# Recognizing a mixed polar and nonpolar surface on an antitoxin

The site on this antitoxin posed a problem of mixed chemistry. Its helices and loops placed isoleucine, proline and phenylalanine beside charged and amide side chains. Burying nonpolar surface is generally favorable, but a polar group stripped of water needs a new partner, and an antibody Fv covering this site had to reconcile the two. All structures and binding outcomes described here came from computation, not measurement.

Target sequence: MKERIISNPDICGGEPCIKGTRIPVHIILSHLAAGDDFDIILKNFPGITIEDIKACLEYASYLATEKEISIS

Starting Fv: VH: QVQLQQSGPELVRPGVSVKISCKGSGHTTTNLGLHWVRQSHVKSLEWIGVINIEFGNSNYNQRFKGKATMTVDKSSSTAYLELARLTSEDSAIYYCSRHEYKDKEDEQYWGQGTTLTVSS VL: DIMLTQSPLSLPVSLGDQASISCRSSQGLLSSSGDNDLEWYLQKPGQSPKLLIYKASKRTSGVPDRFSGSGSGTDFILKISRVEAEDLGVYYCFQSRDQPYTFGGGTKLEIK

The predicted pose of the binder on its target:
């Protein structure tokens, strides 16, 4: 997860993105939410891997376990 | 209604470069791959590569690395294929195609083709 | 590279006949999603290729049900149950399992 997701202010405005790309995590998650499976996502995003998609899910899973967090 | 319009035919001498365009119109989902394919009399259909038109990530057929360069101009919805150091073996019809994956259905749209003739 | 071998190279038919076109892959085409990444295209003279079948057996929208794809692993078949004039042209199989993606050599469906 951490190796594959980077938050860099100079890339994507500091938004979490797949390392080595300008693809934000939320873009991958929105495709999954719309019903695209991994195969469709890999075909629509040349240059990313199954591990990158899983890293996006792990990132979301980590955020979902933080109660009350962290907000703001 | 996605439509792909390619630039017109090219007749060139060996050794030069050309840049073929593929302009899209109509509604599409974002993040679709745009493929380049060529068709020659000798080798028939060959896949050149794919580029993500939103983010610019790309993968090339190794046989075309150094020969082909794919780029996109998102503001004009235009993809480009540049072919370098042309030889007569590069004479072919070059197609762009775009895939739209919706509801687990694969819809594809193809440009009309751009004929490249490299005269010796 | 995955090599696709089509047979026959030319398939003469009478209208109304059944036609079968074979595509053999040098490697299996099953994806991690459980689908076979094999497509069938028809190219009519002067036109771009048009997708007929994807995932080995699924027809795209607007393709008549007389077209059917089957097979798995390395051996795939496209069948046309009753050939019509608009079915004439060159059929190509294509794999999207491993890059570089590759096409078969084509099968010309033509009138006897």
């Amino acid at each position: 997860m951490k190796e594959r997701i980077i938050s860099n202010p100079d890339i994507c405005g500091g938004e979490p993105c797949i390392k080595g790309t300008r693809i934000p995590v939320h873009i991958i998650l929105s495709h999954l939410a719309a019903g695209d499976d991994f195969d469709i996502i890999l075909k629509n995003f040349p240059g990313i891997t199954i591990e990158d998609i899983k890293a996006c899910l792990e990132y979301a899973s980590y955020l979902a376990t933080e109660k009350e967090i962290s907000i703001s | 209604q996605v439509q792909l319009q390619q630039s017109g035919p090219e007749l060139v001498r060996p050794g030069v470069s050309v840049k073929i365009s593929c302009k899209g119109s109509g509604h599409t989902t974002t993040n679709l791959g745009l493929h380049w394919v060529r068709q020659s009399h000798v080798k028939s259909l060959e896949w050149i590569g794919v580029i993500n038109i939103e983010f610019g990530n790309s993968n090339y057929n190794q046989r075309f690395k150094g020969k082909a360069t794919m780029t996109v101009d998102k503001s004009s919805s235009t993809a480009y294929l540049e072919l370098a150091r042309l030889t007569s073996e590069d004479s072919a019809i070059y197609y762009c195609s775009r895939h739209e994956y919706k509801d687990k259905e694969d819809e594809q749209y193809w440009g009309q083709g751009t004929t490249l003739t490299v005269s010796s | 590279d995955i090599m696709l071998t089509q047979s026959p190279l030319s398939l003469p038919v009478s209208l109304g006949d059944q036609a079968s076109i074979s595509c053999r892959s040098s490697q299996g085409l099953l994806s991690s999603s459980g689908d076979n990444d094999l497509e069938w295209y028809l190219q009519k003279p002067g036109q771009s290729p048009k997708l007929l079948i994807y995932k080995a057996s699924k027809r795209t929208s607007g393709v008549p049900d007389r077209f059917s794809g089957s097979g798995s692993g390395t051996d795939f078949i496209l069948k046309i149950s009753r050939v019509e004039a608009e079915d004439l042209g060159v059929y190509y199989c294509f794999q999207s399992r491993d890059q570089p993606y590759t096409f078969g050599g084509g099968t010309k469906l033509e009138i006897k």

The prefixes H: and L: mark the binder's heavy and light chains, each numbered sequentially, and residues without a prefix belong to the target. Every candidate was made from the working design, the best one found up to that point.

## 1. L:Ser32→Leu

L:Ser32, in CDR-L1, only grazed Ile50. Changing it to leucine was predicted to be harmless but no help, and the starting Fv remained the working design. The leucine packed against Asp39 and Ile50, and its backbone and that of L:Ser33 hydrogen-bonded to Asp39. Lost heavy-chain packing against Arg22 and Asn44 may have offset these additions.

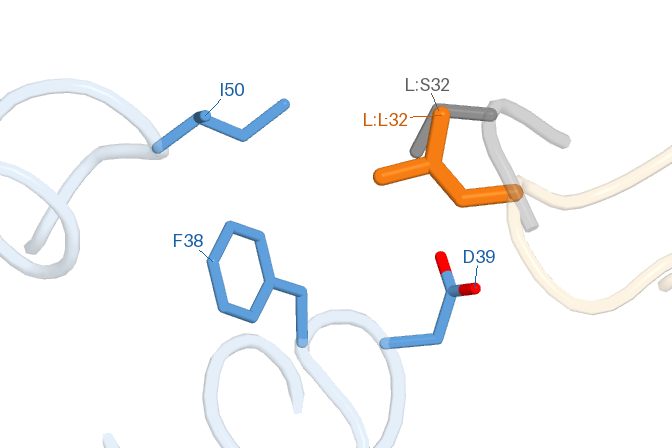
L:Ser32→Leu beside Phe38, Asp39 and Ile50, with the old side chain gray, the new one orange and target residues blue. These views use one predicted model apiece and draw its polar contacts as dashes; some don't hold up in repeat predictions, and the text doesn't count them.

## 2. H:Thr30→Tyr, L:Ser31→Arg and L:Ser96→Trp

Three small residues became large ones. H:Thr30 had no lasting target contact, L:Ser31 brushed Asp39, and L:Ser96, in CDR-L3, hydrogen-bonded to Lys43. The candidate was expected to be a weaker binder and was dropped. It could not be placed reliably on the target, so its contacts were unknown. Crowding of Lys43 by tryptophan was one possible cause, but no change was isolated.

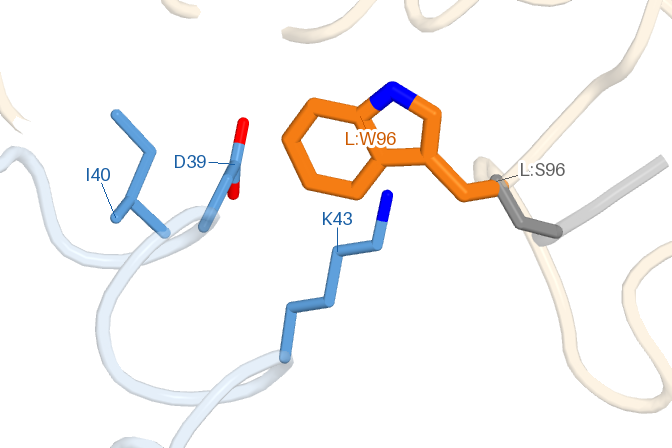
L:Ser96→Trp with Asp39, Ile40 and Lys43.

## 3. H:Thr30→Ile

H:Thr30, in CDR-H1, held nothing on the target consistently. With isoleucine there, predicted binding stayed about level, and the change was not kept. The new side chain found no partner either, which probably explained the indifference. Elsewhere, H:Asn57 gained a hydrogen bond to the Pro46 backbone and H:Phe55 lost contact with Arg22.

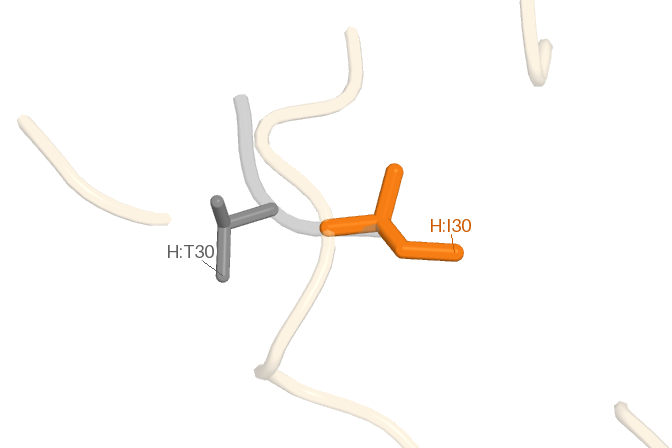
H:Thr30→Ile, with no target residue near enough to be drawn.

## 4. H:Asn57→Thr

In CDR-H2, H:Asn57 made glancing contact with Thr21, Ile23 and Pro46. Threonine was predicted to stabilize the complex and entered the working design. It packed against Thr21 and hydrogen-bonded to the Pro46 backbone, while nearby H:Asn59 settled onto Pro46 and bonded to the Gly47 backbone. A compact hydroxyl-bearing side chain apparently let this stretch of the binder fit the target's loops more closely.

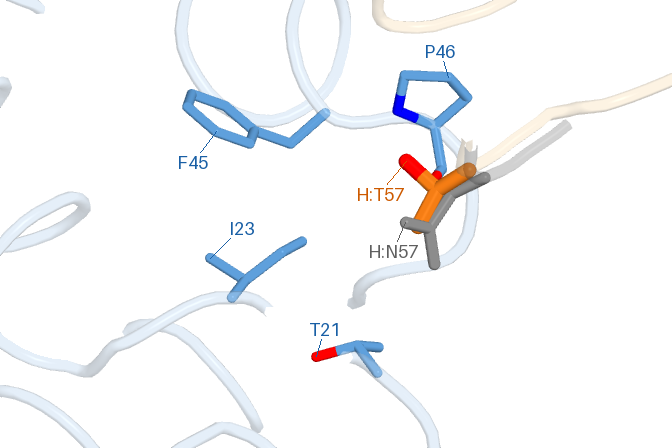
H:Asn57→Thr among Thr21, Ile23, Phe45 and Pro46.

## 5. H:Gly33→Leu, H:Ser58→Gly and H:Tyr101→Phe

H:Gly33 and H:Ser58 lay at the fringes of Asn44 and Pro46, respectively, while H:Tyr101, in CDR-H3, rested against Ile40 and Lys43. Together the changes brought neither a predicted gain nor a loss, and none was retained. H:Leu33 reached Asn44 and Pro46, and H:Gly58 stayed peripheral. H:Phe101 kept Lys43, lost Ile40 and hydrogen-bonded through its backbone to Asn44. The effects may have been small or may have cancelled.

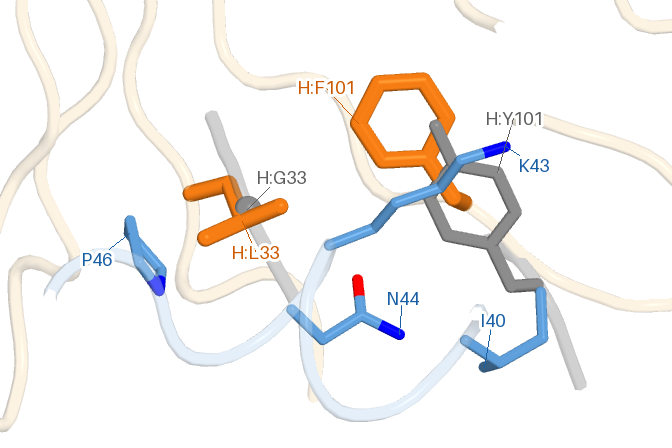
H:Tyr101→Phe and H:Gly33→Leu with Ile40, Lys43, Asn44 and Pro46.

## 6. H:Leu32→Ser

H:Leu32, in CDR-H1, scarcely met Asn44. The serine candidate was more likely to bind, by the model, and became the working design. Serine touched Asn44 just as lightly, although the H:Tyr101 backbone gained a hydrogen bond to that residue. A similar bond had accompanied no gain in candidate 5, so the contacts did not fully explain the result. An indirect effect on loop shape was possible.

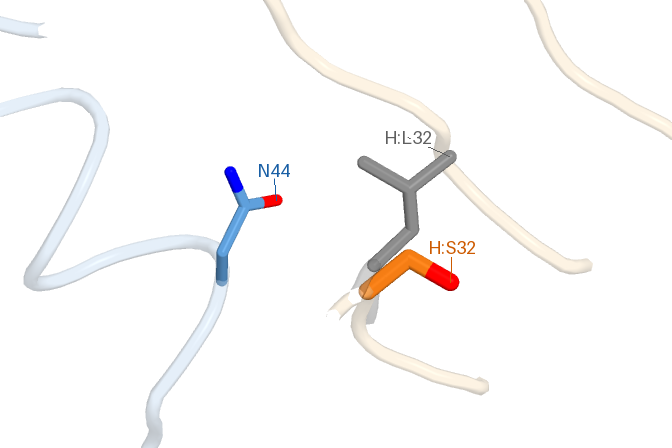
H:Leu32→Ser near Asn44.

## 7. H:Gly33→Ala and L:Asp35→Lys

H:Gly33 skimmed Asn44, and L:Asp35, in CDR-L1, had no persistent partner on the target. The pair of changes was predicted to be helpful, and both were carried forward. Alanine only brushed Lys43 and Asn44, lysine made no lasting contact, and the L:Ser96 backbone gained a hydrogen bond to Lys43. Alanine may have stiffened its loop, or the charge reversal may have suited the target's Asp37 and Asp39 at a distance. Their contributions could not be separated.

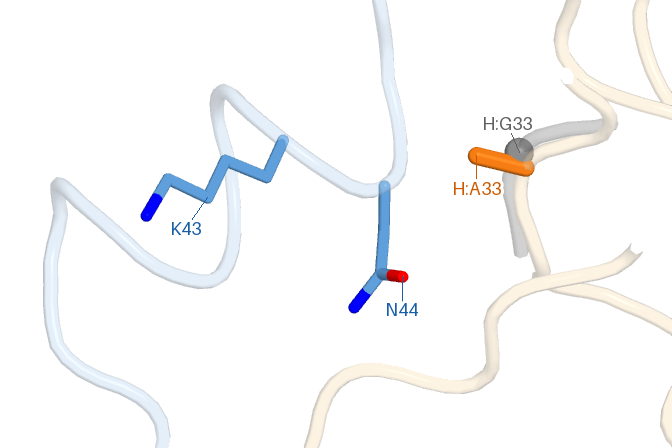
H:Gly33→Ala near Lys43 and Asn44.

## 8. H:Asn59→Leu and L:Ser32→Leu

H:Asn59 lay against Pro46 and hydrogen-bonded to the Gly47 backbone, while L:Ser32 grazed Asp39. The two leucines left predicted stability essentially unchanged, and the working design stood. H:Leu59 packed against Pro46 and Gly47 without the hydrogen bond. L:Leu32 covered Asp39 and Ile50, and its backbone joined L:Ser31 and L:Ser33 in bonding to Asp39. These additions perhaps only repaid the lost bond and the cost of burying a carboxylate.

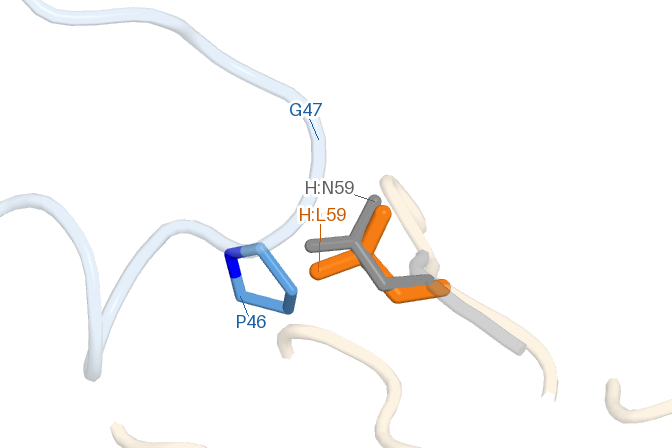
H:Asn59→Leu beside Pro46 and Gly47.

## 9. H:Thr57→Leu and H:Ser58→Phe

H:Thr57 contacted Thr21 and bonded to the Pro46 backbone, whereas H:Ser58 hardly reached Pro46 and Gly47. Enlarging both caused a large predicted loss, and the candidate was discarded. H:Leu57 packed against Thr21 and Ile23 but made no hydrogen bond, and H:Phe58 found little to touch. H:Asn59 also lost its hold on Pro46 and Gly47, suggesting that the added bulk displaced this part of CDR-H2.

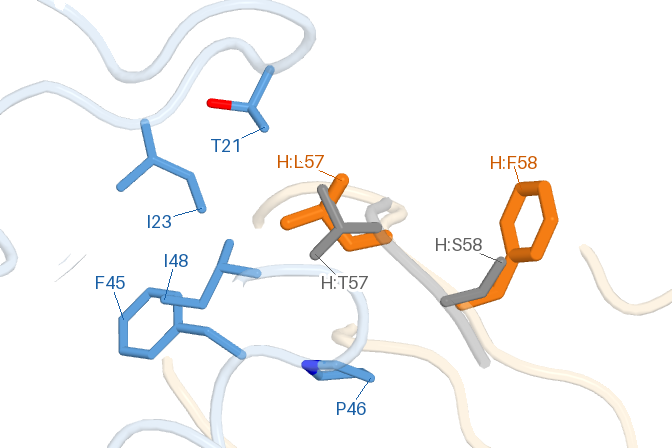
H:Thr57→Leu and H:Ser58→Phe with Thr21, Ile23, Phe45, Pro46 and Ile48.

## 10. H:Ser32→Tyr

H:Ser32 had only marginal contact with Asn44. Tyrosine was predicted to be harmless, but offered no advantage and was not adopted. The ring remained equally marginal, which probably explained why its size was tolerated. H:Asn31 lost its packing against His31, and H:Asn59 lost its bond to Gly47, at no evident net cost.

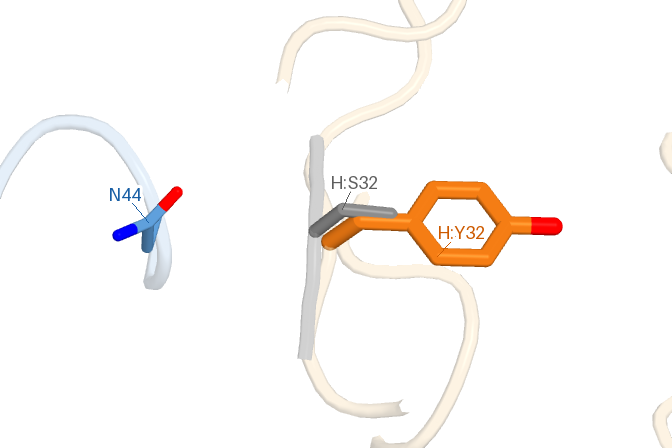
H:Ser32→Tyr near Asn44.

## 11. H:Thr57→Asn and L:Ser31→Asn

Asparagine replaced both H:Thr57, the partner of Thr21 and the Pro46 backbone, and L:Ser31, at the edge of Asp39. This was predicted to destabilize the complex, so neither change was kept. H:Asn57 lay against Pro46 without threonine's hydrogen bond or Thr21 contact. L:Asn31 bonded to Asp39, whose salt bridge shifted from L:Arg97 to L:Lys55, a residue now also close to the like-charged Lys43. Given candidate 4, the reversal at H:57 was a likely contributor.

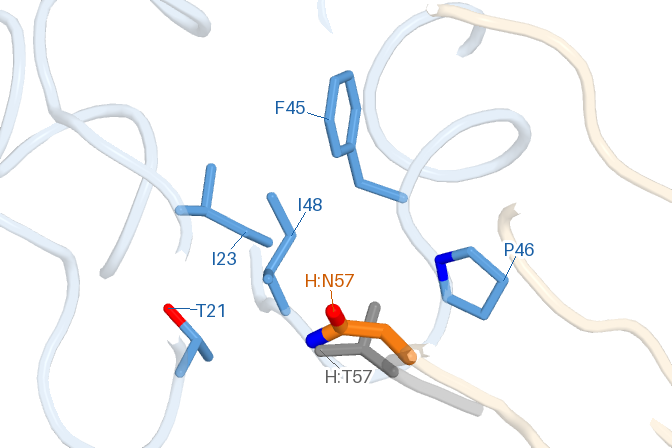
H:Thr57→Asn among Thr21, Ile23, Phe45, Pro46 and Ile48.

## 12. H:Phe55→Pro, H:Tyr101→Phe and L:Ser33→Tyr

H:Phe55, in CDR-H2, nestled among Arg22, Ile23, Pro24, Ile27 and Phe45. H:Tyr101 engaged Lys43 and Asn44, and L:Ser33 brushed the target's Asp37. A much weaker binder was expected from these changes, and they were rejected. No dependable bound arrangement emerged. Because H:Phe101 had been tolerated in candidate 5, suspicion fell mainly on proline, which removed an aromatic ring from a nonpolar patch and constrained the backbone. L:Tyr33 could also have contributed.

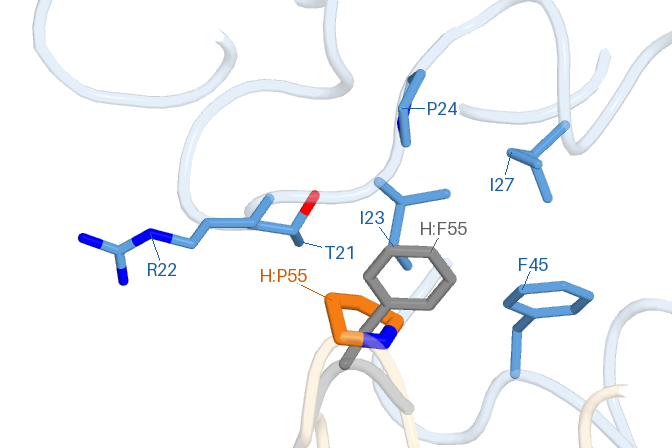
H:Phe55→Pro, overlaid on the earlier design's pose, with Thr21, Arg22, Ile23, Pro24, Ile27 and Phe45.

## 13. H:Ser32→Tyr, H:Asn59→Leu and L:Ser32→Leu

This candidate united the changes of candidates 8 and 10. H:Ser32 had grazed Asn44, H:Asn59 had held Pro46 and Gly47, and L:Ser32 had skimmed Asp39. The combination gave a predicted gain and became the working design.

The leucines repeated their contacts from candidate 8, while H:Tyr32 still hardly touched Asn44. H:Asn31 gained a hydrogen bond to Asn44, L:Ser31 gained one to Asp39, and H:Tyr101 reached Ile40, although other heavy-chain residues lost some packing against Arg22, His31 and Pro46. Since neither part had helped the same working design separately, the changes appeared to cooperate, perhaps through small shifts in the loops.

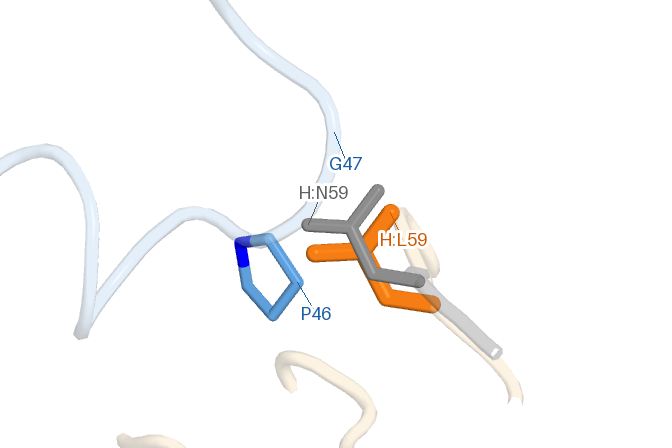
H:Asn59→Leu with Pro46 and Gly47.

## 14. H:Thr57→Ser

This change removed a methyl group from the residue that touched Thr21 and bonded to the Pro46 backbone. By the model, binding was about as likely as before, and threonine stayed. Serine preserved the hydrogen bond but gave up Thr21, and H:Asn31 lost contact with Phe45. Small size and a hydroxyl thus seemed to matter more than the methyl's packing.

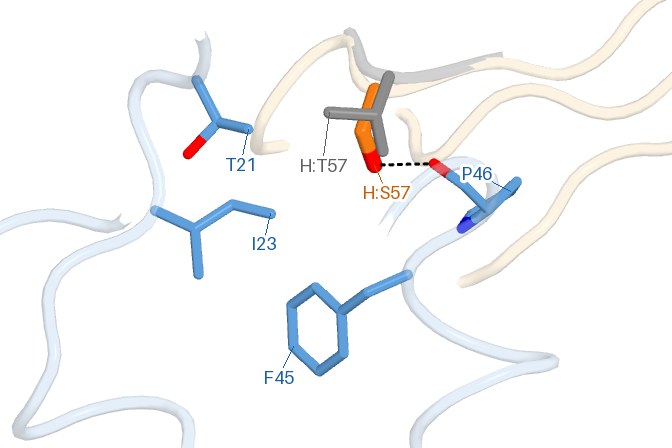
H:Thr57→Ser among Thr21, Ile23, Phe45 and Pro46.

## 15. H:Asn31→Gln and L:Ser33→Arg

H:Asn31 hydrogen-bonded to His31 and Asn44 and leaned on Phe45, while L:Ser33 held Asp39 through both backbone and side chain. Lengthening the two was predicted to be harmful, and the working design was kept. Glutamine retained the His31 bond but traded Asn44 and Phe45 for Ile27. Arginine left Asp39 for a salt bridge with the target's Asp37, and packing against Ile40 and Ile50 was lost elsewhere. The longer side chains seemed to overshoot partners that the short ones had matched.

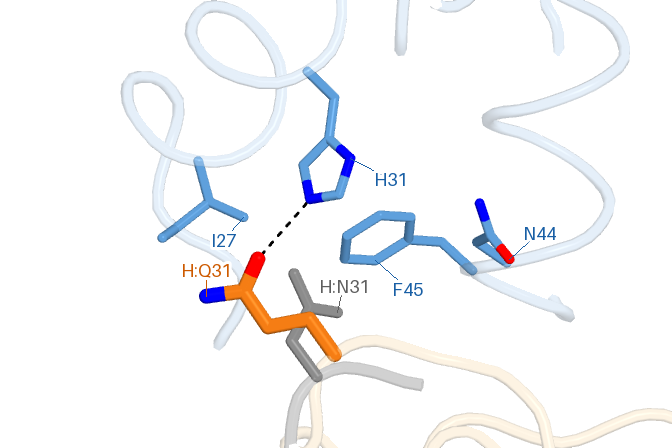
H:Asn31→Gln with Ile27, His31, Asn44 and Phe45.

## 16. H:Ala33→Leu and L:Ser33→His

H:Ala33 bonded through its backbone to Asn44, and L:Ser33 held Asp39. Changing both was predicted to destabilize the complex severely, and the candidate was set aside. Leucine packed against Asn44 and Pro46, and histidine bonded to the target's Asp37 and Asp39, but H:Asn31 lost His31, Asn44 and Phe45. Leucine may have pushed CDR-H1 out of place. It had been tolerated in candidate 5, however, so either the surrounding residues mattered or histidine bore some of the blame.

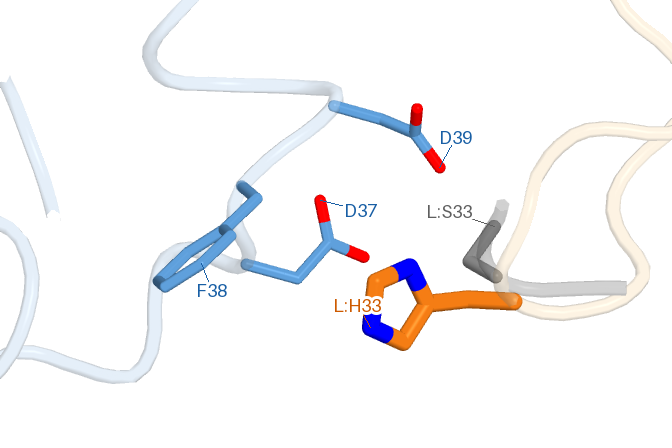
L:Ser33→His beside the target's Asp37, Phe38 and Asp39.

## The resulting design

Candidate 13 was the best overall and was expected to be a far stronger binder than the starting Fv, with a confidently modelled interface. It differed from the start by H:Leu32→Tyr, H:Gly33→Ala, H:Asn57→Thr, H:Asn59→Leu, L:Ser32→Leu and L:Asp35→Lys.

Final Fv: VH: QVQLQQSGPELVRPGVSVKISCKGSGHTTTNYALHWVRQSHVKSLEWIGVINIEFGTSLYNQRFKGKATMTVDKSSSTAYLELARLTSEDSAIYYCSRHEYKDKEDEQYWGQGTTLTVSS VL: DIMLTQSPLSLPVSLGDQASISCRSSQGLLSLSGKNDLEWYLQKPGQSPKLLIYKASKRTSGVPDRFSGSGSGTDFILKISRVEAEDLGVYYCFQSRDQPYTFGGGTKLEIK

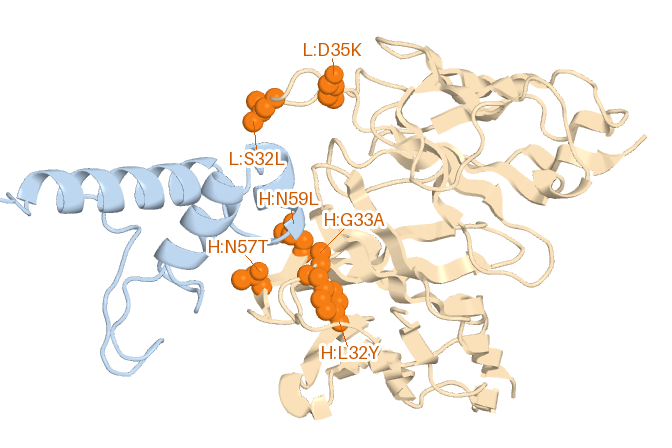
The whole final complex, with the target pale blue, the binder pale orange and side chains that differ from the start as orange spheres.

## What the site asked of a binder

The predictions favored nonpolar cover for the target's nonpolar patches: an aromatic ring at H:55 against Ile23, Pro24, Ile27 and Phe45, and aliphatic side chains at H:50 and H:59 around Pro46. An aromatic residue at H:101 lay along Lys43, and leucine at L:32 reached Ile50. The leucines at H:59 and L:32 brought a predicted gain only in company with H:Tyr32.

At polar groups, the predictions favored short partners. These were threonine or serine at H:57 for the Pro46 backbone, asparagine at H:31 for His31 and Asn44, and serines at L:31 and L:33 for Asp39. L:Asp37 and L:Ser96 met Lys43 with a salt bridge and a hydrogen bond. Alanine at H:33, whose backbone bonded to Asn44, was favored jointly with lysine at L:35.

The predictions disfavored candidates that removed the H:55 ring, replaced the small hydroxyl residue at H:57 with leucine or asparagine, or enlarged H:31, L:31, L:33 or L:96. Bulk at H:33 was also suspect in the final setting. Each of these warnings came from combined changes, so it applied less surely to any single position. Overall, added contacts seemed a poor trade when they displaced short, well-placed hydrogen bonds.